Substitutions in a minibinder directed at a bacterial YdhG-like domain-containing protein

The target surface covered by the binder was formed mainly by strands and loops, with exposed aromatic side chains at its centre and lysines around its edge. The target was a bacterial YdhG-like domain-containing protein, and the binder was a helical miniprotein of 63 residues. All structures, and all gains, losses and ties in binding, were computed rather than measured.

Target sequence: MAKVQKPTDIDAYISQFHSDVQAVLREVREAIHRAAPEAEETISYQMPAFRQHGILFYFAAWKGHIGLYPPISGDKAIEKAIARYAGPKGNLQFPLDEPMPLDLIERIVRLRVKQDAEKASAKWNKKAEHSRKPRTSRSSRNPFGIARTGG

Starting binder sequence: NNEEEEEEKRIAADIVESLLDYMEEDNVQDERAKQTIELALERRVPGWKKLKRRYERVLRRFQ

Computed backbone of the complex, before any changes:
Amino acid sequence: MAKVQKPTDIDAYISQFHSDVQAVLREVREAIHRAAPEAEETISYQMPAFRQHGILFYFAAWKGHIGLYPPISGDKAIEKAIARYAGPKGNLQFPLDEPMPLDLIERIVRLRVKQDAEKASAKWNKKAEHSRKPRTSRSSRNPFGIARTGG
Amino acid sequence: NNEEEEEEKRIAADIVESLLDYMEEDNVQDERAKQTIELALERRVPGWKKLKRRYERVLRRFQ
């Protein structure tokens, strides 16, 4: 008897589940795309994942819940809203026997998109600094160098 | 590249711990979770199955 199949994309991943779980997975997938229209779908560890500049997060269905990884931080309102779904290590568990909190998931996704873009921007600014390009724009100095401290 | 790879390894460790906790608390066997744990551990610690004392918790679920 073969083990669980190794899906190559999210459609194949979803197809392995009972129809009621498939519906939930599609709702979550659609909410993710609404909040991150430029995110690329991928599969890692036999789990759906989304990336833009880097990995935004993974999600998967288990026997009783949808898991979302890794833990979410960096926004106090979101941290408060997700607290009831957090397991001991902070990874999220959304019970399948409750309404899926799609609006909250969209907020989580938008936060991750912002964090991913900020991380990528900090790396780019570090590269631009090394390139020694002359400053041809208005020379108002940024005394905080916020983009540089992020890298 | 090393920063992205290290972050992915940290996430993999979080996934393994979360899945072990879930299976223990719910007292369930979940073949998809076991496969994910196996893939994540092999990426982070190749040959982890040989470290029986260190990974006793995981190996118990794979019996």
């Amino acid at each position: 008897m073969a083990k669980v199949q190794k899906p190559t994309d999210i459609d194949a991943y979803i197809s392995q589940f009972h129809s009621d779980v498939q519906a939930v997975l599609r709702e979550v997938r659609e909410a993710i795309h609404r909040a991150a229209p430029e995110a690329e779908e991928t599969i890692s560890y036999q789990m759906p994942a989304f990336r833009q500049h880097g990995i935004l997060f993974y999600f998967a269905a288990w026997k009783g819940h949808i898991g979302l990884y890794p833990p979410i931080s960096g926004d106090k309102a979101i941290e408060k809203a997700i607290a009831r779904y957090a397991g001991p290590k902070g990874n999220l568990q959304f019970p399948l026997d409750e309404p899926m909190p799609l609006d909250l998931i969209e907020r989580i996704v938008r936060l991750r998109v912002k964090q991913d873009a900020e991380k990528a921007s900090a790396k780019w600014n570090k590269k631009a600094e090394h390139s020694r390009k002359p400053r041809t724009s208005r020379s108002s100095r940024n005394p905080f160098g916020i983009a540089r401290t992020g890298g | 590249n090393n920063e992205e790879e290290e972050e992915e390894k940290r996430i993999a460790a979080d996934i393994v711990e979360s899945l072990l906790d879930y299976m223990e608390e719910d007292n369930v066997q979940d073949e998809r979770a076991k496969q994910t744990i196996e893939l994540a551990l092999e990426r982070r610690v190749p040959g982890w199955k040989k470290l029986k004392r260190r990974y006793e918790r995981v190996l118990r679920r794979f019996q």

In the starting model, the binder's first helix lay against target Tyr58, Tyr69 and Trp62, its second helix ran past Trp62 and Tyr45, and the loop between them met Lys63. Each variant was built on and compared with the current lead, initially the starting design.

Predicted affinity after S18L+Y22M+A33F stood about level with that of the current lead, which was retained. Leu18 kept the serine's contacts with target Tyr69 and Asn91 and added Lys89, while Phe33 replaced alanine against target Trp62. Met22 also touched Trp62 but lost the tyrosine's contact with target His65 and its hydrogen bond to the Lys63 backbone. The binder loop lost its bonds to Lys63 as well, so gains and losses may have cancelled.

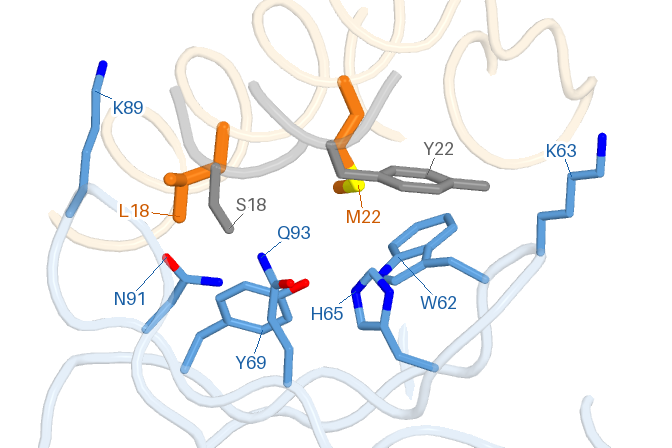
S18L and Y22M near target Trp62, His65, Tyr69 and Asn91, with old side chains in gray, new ones in orange and target residues in blue. Here and below, any dashes link polar atoms that lie close in one sampled model; the description keeps to bonds found in a majority of the models.

Relative to the current lead, E4A+E8I+T36A was predicted to bind far worse, and no reliable complex was obtained. Both first-helix glutamates had only grazed the target, whereas Thr36, in the second helix, had rested on target Met47 and hydrogen-bonded to the Tyr45 backbone. Alanine may have left a gap there, but no substitution could be singled out.

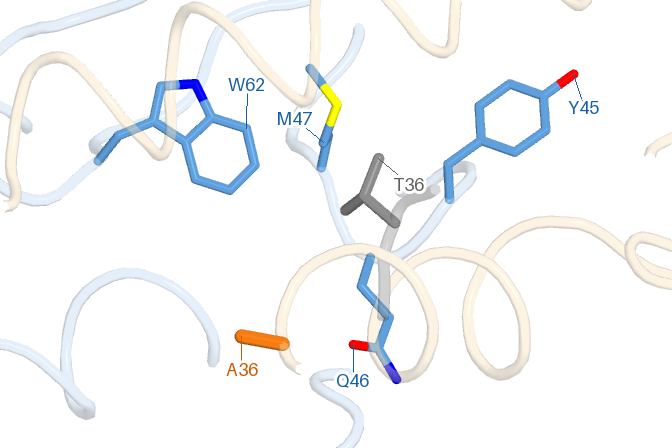
T36A, superimposed on the current lead's pose, with target Tyr45, Gln46, Met47 and Trp62.

Variant I15Y+Q35V+A40F had a much lower computed affinity than the current lead. Binder Ile15 had nestled among target Met47, Tyr58 and Tyr69, and tyrosine there exchanged Tyr58 for Trp62. Val35 lost the glutamine's contact with target Gln46, while Phe40 stayed on target Tyr45. Binder Ile11 also left target Pro70, suggesting that the larger rings had disturbed the fit.

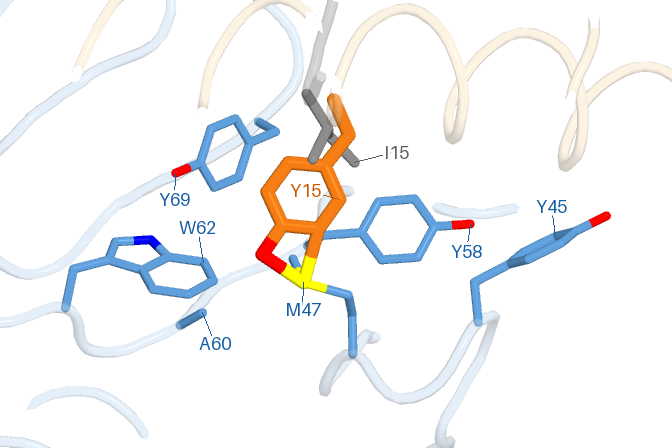
I15Y among target Met47, Tyr58, Trp62 and Tyr69.

The binder with I11M+I15L+R32E was a weaker predicted candidate than the current lead. Met11 gained contact with target Ile55, but Leu15 no longer reached target Tyr58. In the second helix, Arg32 had lain against target Val4, Phe17 and Trp62 and hydrogen-bonded to the side chain and backbone of Gln16. The shorter, oppositely charged glutamate kept only Trp62, a plausible contributor to the decline.

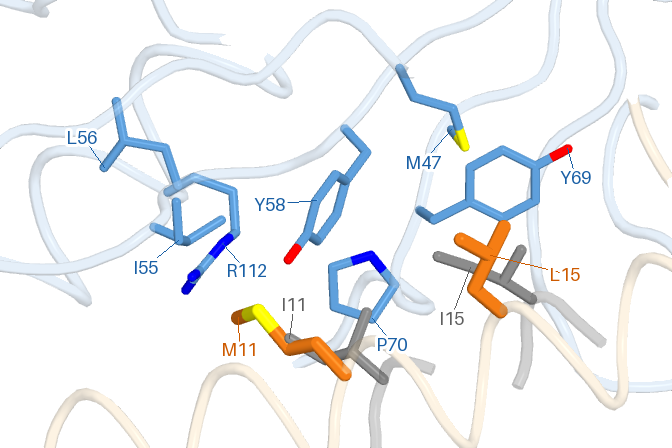
I11M and I15L beside target Met47, Ile55, Tyr58, Tyr69 and Pro70.

When E8K+E25G+L39V was compared with the current lead, the lead held a large predicted advantage, and the variant had no dependable binding pose. Binder Glu8 had been marginally near target Arg51, Glu25 near Pro88, and Leu39 against Tyr45 and Gln46. Lysine could have repelled the arginine, and glycine and valine could have weakened their helices, but these effects were not separated.

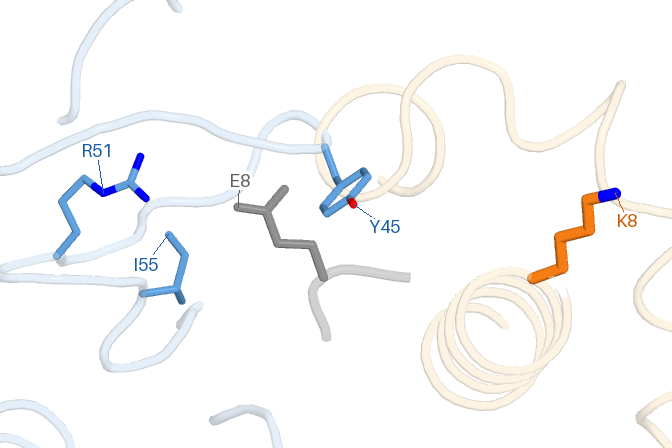
E8K, superimposed on the current lead's pose, with target Tyr45, Arg51 and Ile55.

The prediction for L19V+A33F+A40V was reduced binding. Binder positions 19 and 33 still touched target Trp62, and position 40 still touched Tyr45, but binder Tyr22 and Gln29 lost their hydrogen bonds to target Lys63. Phe33 had been tolerated in another combination, which cast some suspicion on the valines, whose branched side chains suit helices poorly.

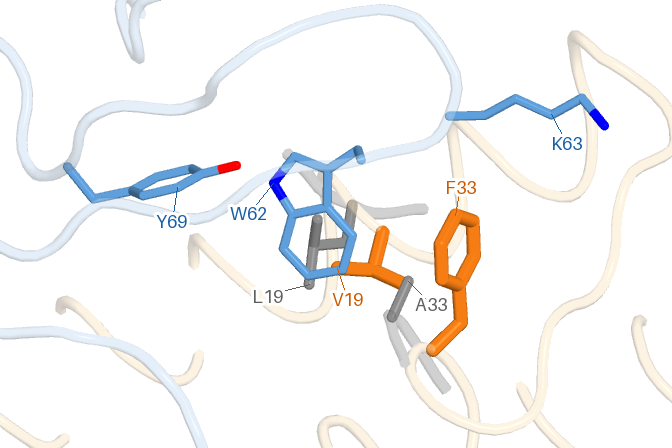
L19V and A33F near target Trp62, Lys63 and Tyr69.

Computed affinity after E4L fell far below that of the current lead, and the variant could not be placed on the target with confidence. Binder Glu4, near the start of the first helix, had only brushed target His53. So slight a contact did not explain so large an effect.

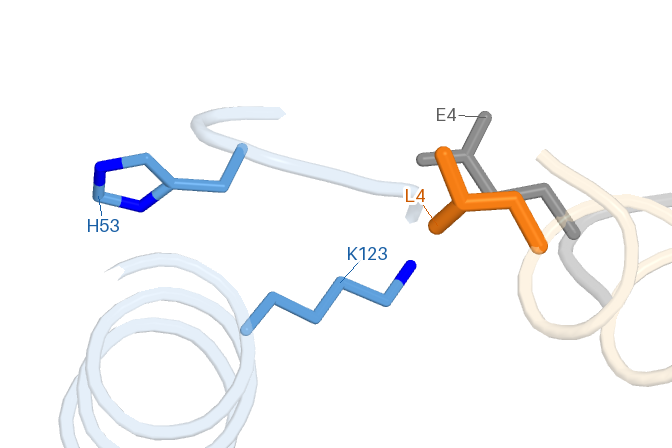
E4L, superimposed on the current lead's pose, with target His53 and Lys123.

Relative to the current lead, Q29E was expected to bind about equally well and was not adopted. This binder loop residue hydrogen-bonded to target Lys63 through its own backbone, which glutamate did as readily as glutamine. The added charge found no salt-bridge partner.

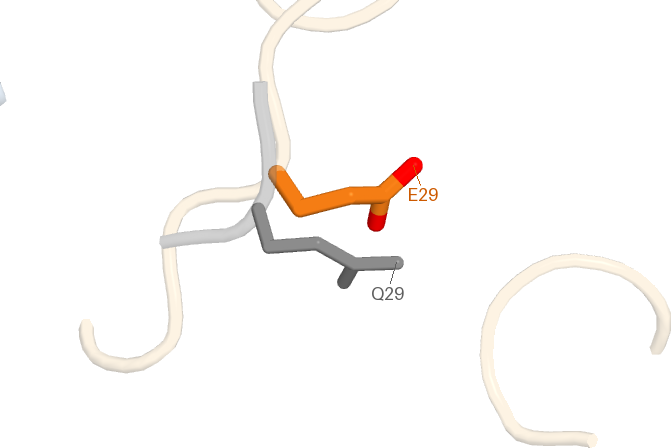
Q29E in the binder loop, with no target residue near enough to be drawn.

Variant D30S showed a far lower predicted affinity than the current lead and gave no trustworthy complex. Binder Asp30 had hydrogen-bonded to the backbone of target Lys63, but that bond had disappeared in S18L+Y22M+A33F without a net penalty. The aspartate may therefore also have shaped the loop or stabilized the start of the second helix.

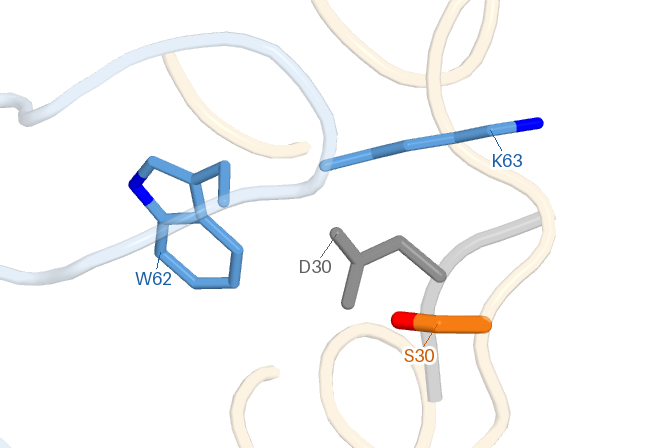
D30S beside target Trp62 and Lys63.

The binder with Y22L was predicted to be stronger than the current lead and took its place. Leucine at this first-helix position kept contact with target His65 but gave up Trp62 and the hydrogen bond to the Lys63 backbone. Elsewhere, binder Glu3 formed a salt bridge with target Lys123, Ser18 hydrogen-bonded to Asn91, and Val28 met Lys63. The benefit thus seemed to arise from a resettling of the binder.

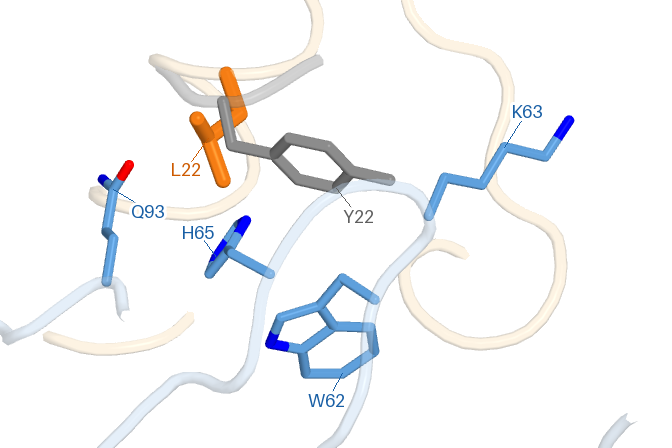
Y22L with target Trp62, Lys63, His65 and Gln93.

D21Y against the current lead was a computed tie, and the aspartate was kept. Binder Asp21 had by then only a marginal contact with target Lys89. The tyrosine ring leaned on target Pro88, but binder Leu22 lost His65, perhaps offsetting that gain.

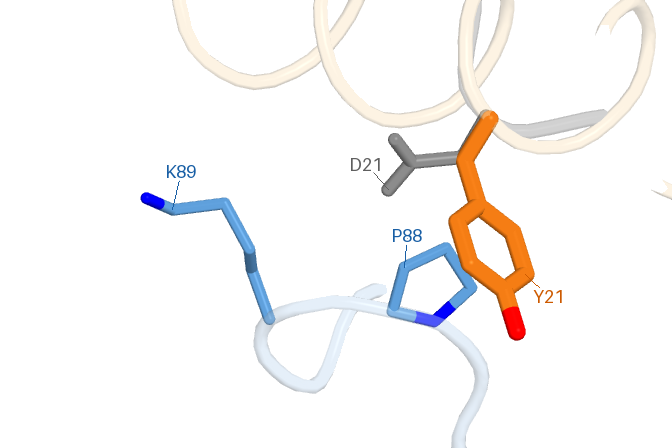
D21Y beside target Pro88 and Lys89.

For N1D+E8H+R32G, the calculation indicated greatly reduced binding, with no credible pose. The binder's terminal Asn1 had scarcely reached target Lys123, and Glu8 had rested on Ile55. Glycine removed the side chain with which Arg32 had engaged target Gln16, Phe17 and Trp62, and probably loosened the helix. This was a likely cause, although it was not tested alone.

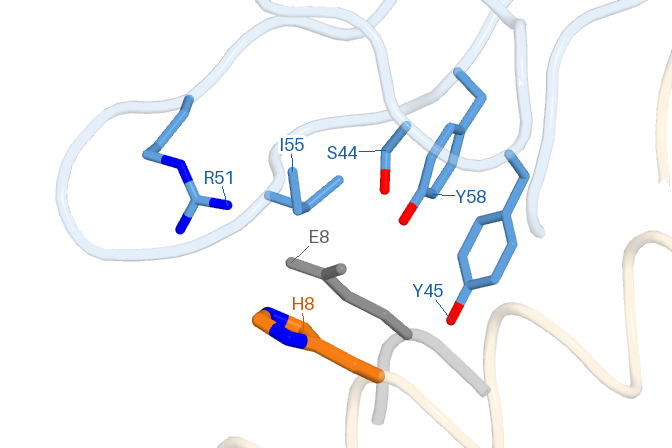
E8H near target Ser44, Tyr45, Arg51, Ile55 and Tyr58.

Predicted affinity after E4S remained close to that of the current lead, and the substitution was not carried forward. In this background binder Glu4 formed a salt bridge with target Arg51, a residue that serine hardly reached. This exposed charge pair was apparently dispensable, leaving the earlier result with leucine unexplained.

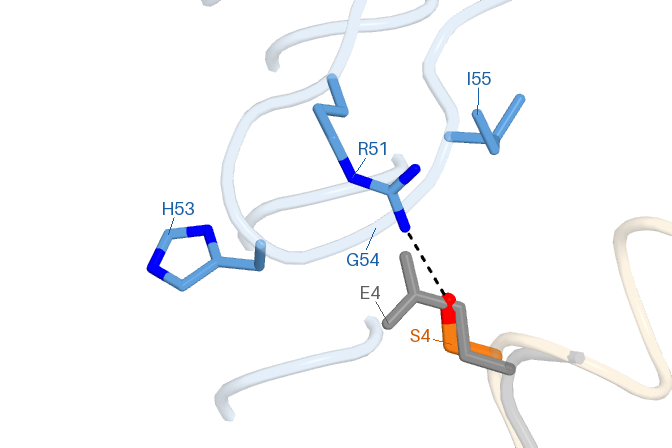
E4S with target Arg51, His53, Gly54 and Ile55.

Relative to the current lead, D14N+Q29L+T36V was predicted to bind better, and it became the new lead. Asn14 hydrogen-bonded to target Asn91, which the aspartate had only approached, while Leu29 made no persistent target contact. Val36, similar in shape to threonine but nonpolar, stayed on target Met47 and lost the bond to the Tyr45 backbone. Binder Glu8 gained a hydrogen bond to target Ser44, while Glu7 lost Lys119 and Asp30 lost Lys63. The new amide bond and a better hydrophobic match were both plausible causes, but neither was isolated.

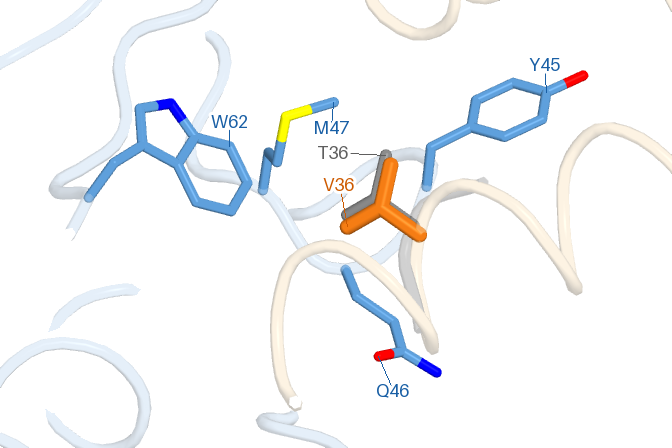
T36V among target Tyr45, Gln46, Met47 and Trp62.

Variant E4Y+E8F+L39I had a modelled affinity similar to that of the current lead and was set aside. Tyr4 traded the salt bridge with target Arg51 for packing on His53 and Gly54 and a bond to the His53 backbone. Phe8 lost the glutamate's bond to target Ser44 but spread across Thr42, Ser44, Ala49, Ile55 and Tyr58, and Ile39 added target Gln46. Broader contact brought no net gain, possibly because it replaced favorable polar interactions.

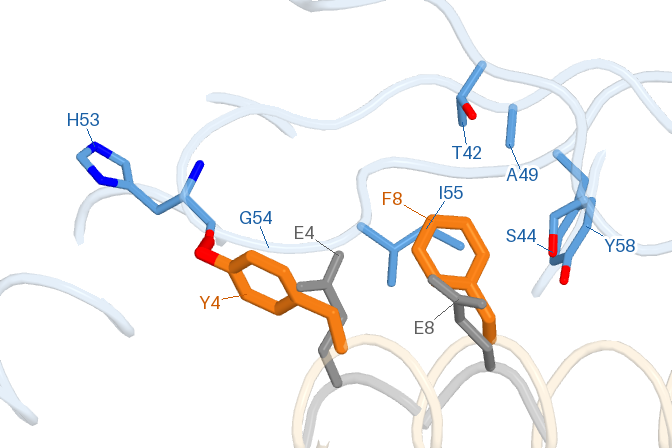
E8F and E4Y near target Thr42, Ser44, Ala49, His53, Ile55 and Tyr58.

The binder with E31G was comparable to the current lead in predicted strength, so the lead was unchanged. Glu31, at the beginning of the second helix, had only skimmed target Val4. Glycine made no lasting contact, and little appeared to depend on this side chain.

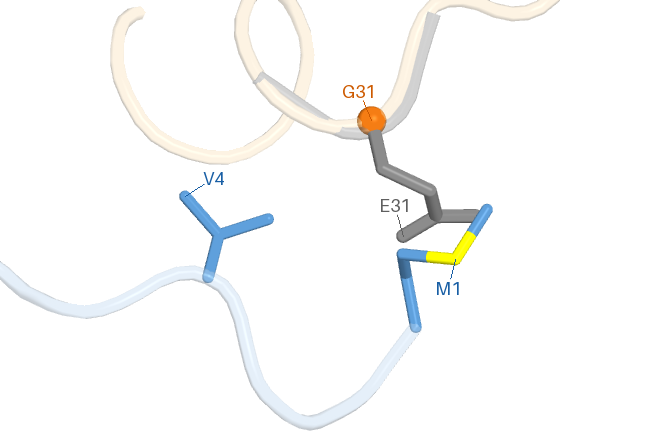
E31G near target Met1 and Val4.

Between L39K and the current lead, neither had a predicted advantage, and leucine was retained. The lysine preserved contact with target Tyr45, presumably through its aliphatic stem, and also reached Gln46. Binder Glu8 meanwhile lost its bond to target Ser44.

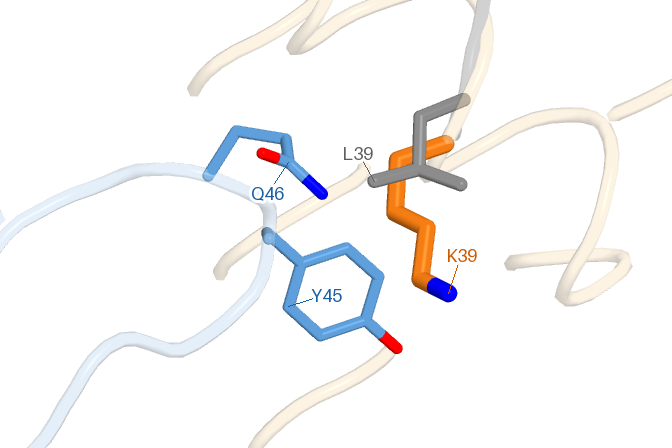
L39K beside target Tyr45 and Gln46.

R43K was predicted to leave binding essentially unaltered and was not kept. Both long, basic side chains lay against target Tyr45 from the far end of the second helix, suggesting that the guanidinium group was unnecessary. Binder Glu7 regained its salt bridge with target Lys119 without evident benefit.

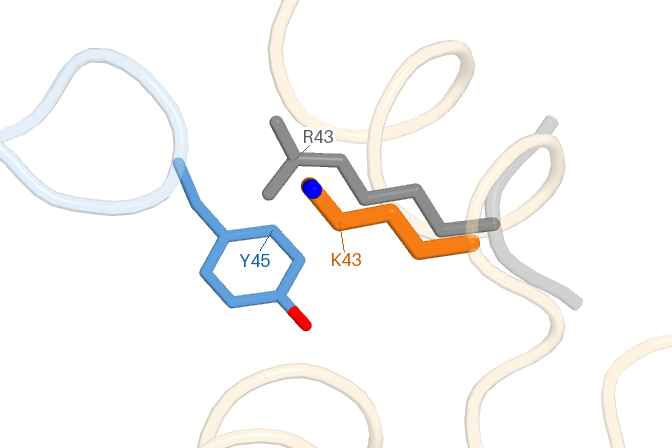
R43K beside target Tyr45.

Computed affinity after L22Y stood above that of the current lead, and the substitution was adopted. Whereas leucine had touched only target His65, the restored tyrosine also lay on Trp62 and hydrogen-bonded to the Lys63 backbone. Binder Leu29 and Asp30 formed bonds to Lys63, and Val36 reached Trp62. Because the opposite exchange had helped earlier, the preference at position 22 appeared to depend on the intervening substitutions.

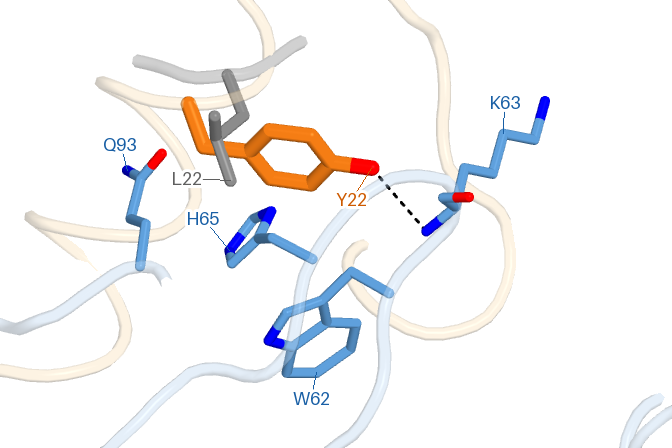
L22Y with target Trp62, Lys63, His65 and Gln93.

This variant was the best design overall and differed from the start by D14N+Q29L+T36V. It was predicted to bind far better than the starting design, and its interface was modelled with confidence.

Final binder sequence: NNEEEEEEKRIAANIVESLLDYMEEDNVLDERAKQVIELALERRVPGWKKLKRRYERVLRRFQ

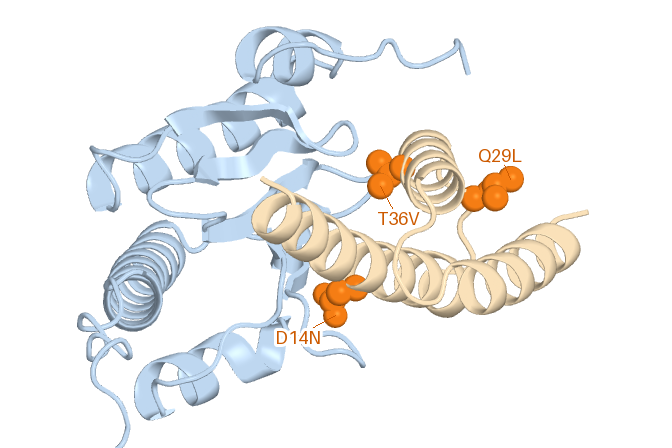
The final complex, with the target in pale blue, the binder in pale orange and side chains differing from the start as orange spheres.

Overall, the predictions favored close-fitting nonpolar side chains over the target's aromatic centre. Binder Ile11 and Ile15 covered target Tyr58 and its neighbors, Leu19, Ala33 and Val36 met Trp62, and Ala12 and Ala40 sat against Tyr45. Around this core, the favored design used Arg32 to reach target Gln16 and Phe17, Asp30 to bond to the Lys63 backbone, and a neutral amide at position 14 to pair with Asn91. Tyrosine was preferred to leucine at position 22 once Asn14, Leu29 and Val36 were present.

Binder positions 21, 29 and 31 tolerated the changes tried, and lysine served at 39 and 43, whereas positions 4 and 8 gave mixed results. The predictions argued most directly against serine at 30 and, in the starting background, leucine at 4. Evidence from combined substitutions also discouraged replacing Ile15 or Arg32, shrinking position 36 to alanine, and enlarging Ala40. Additional contacts alone did not reliably raise predicted affinity.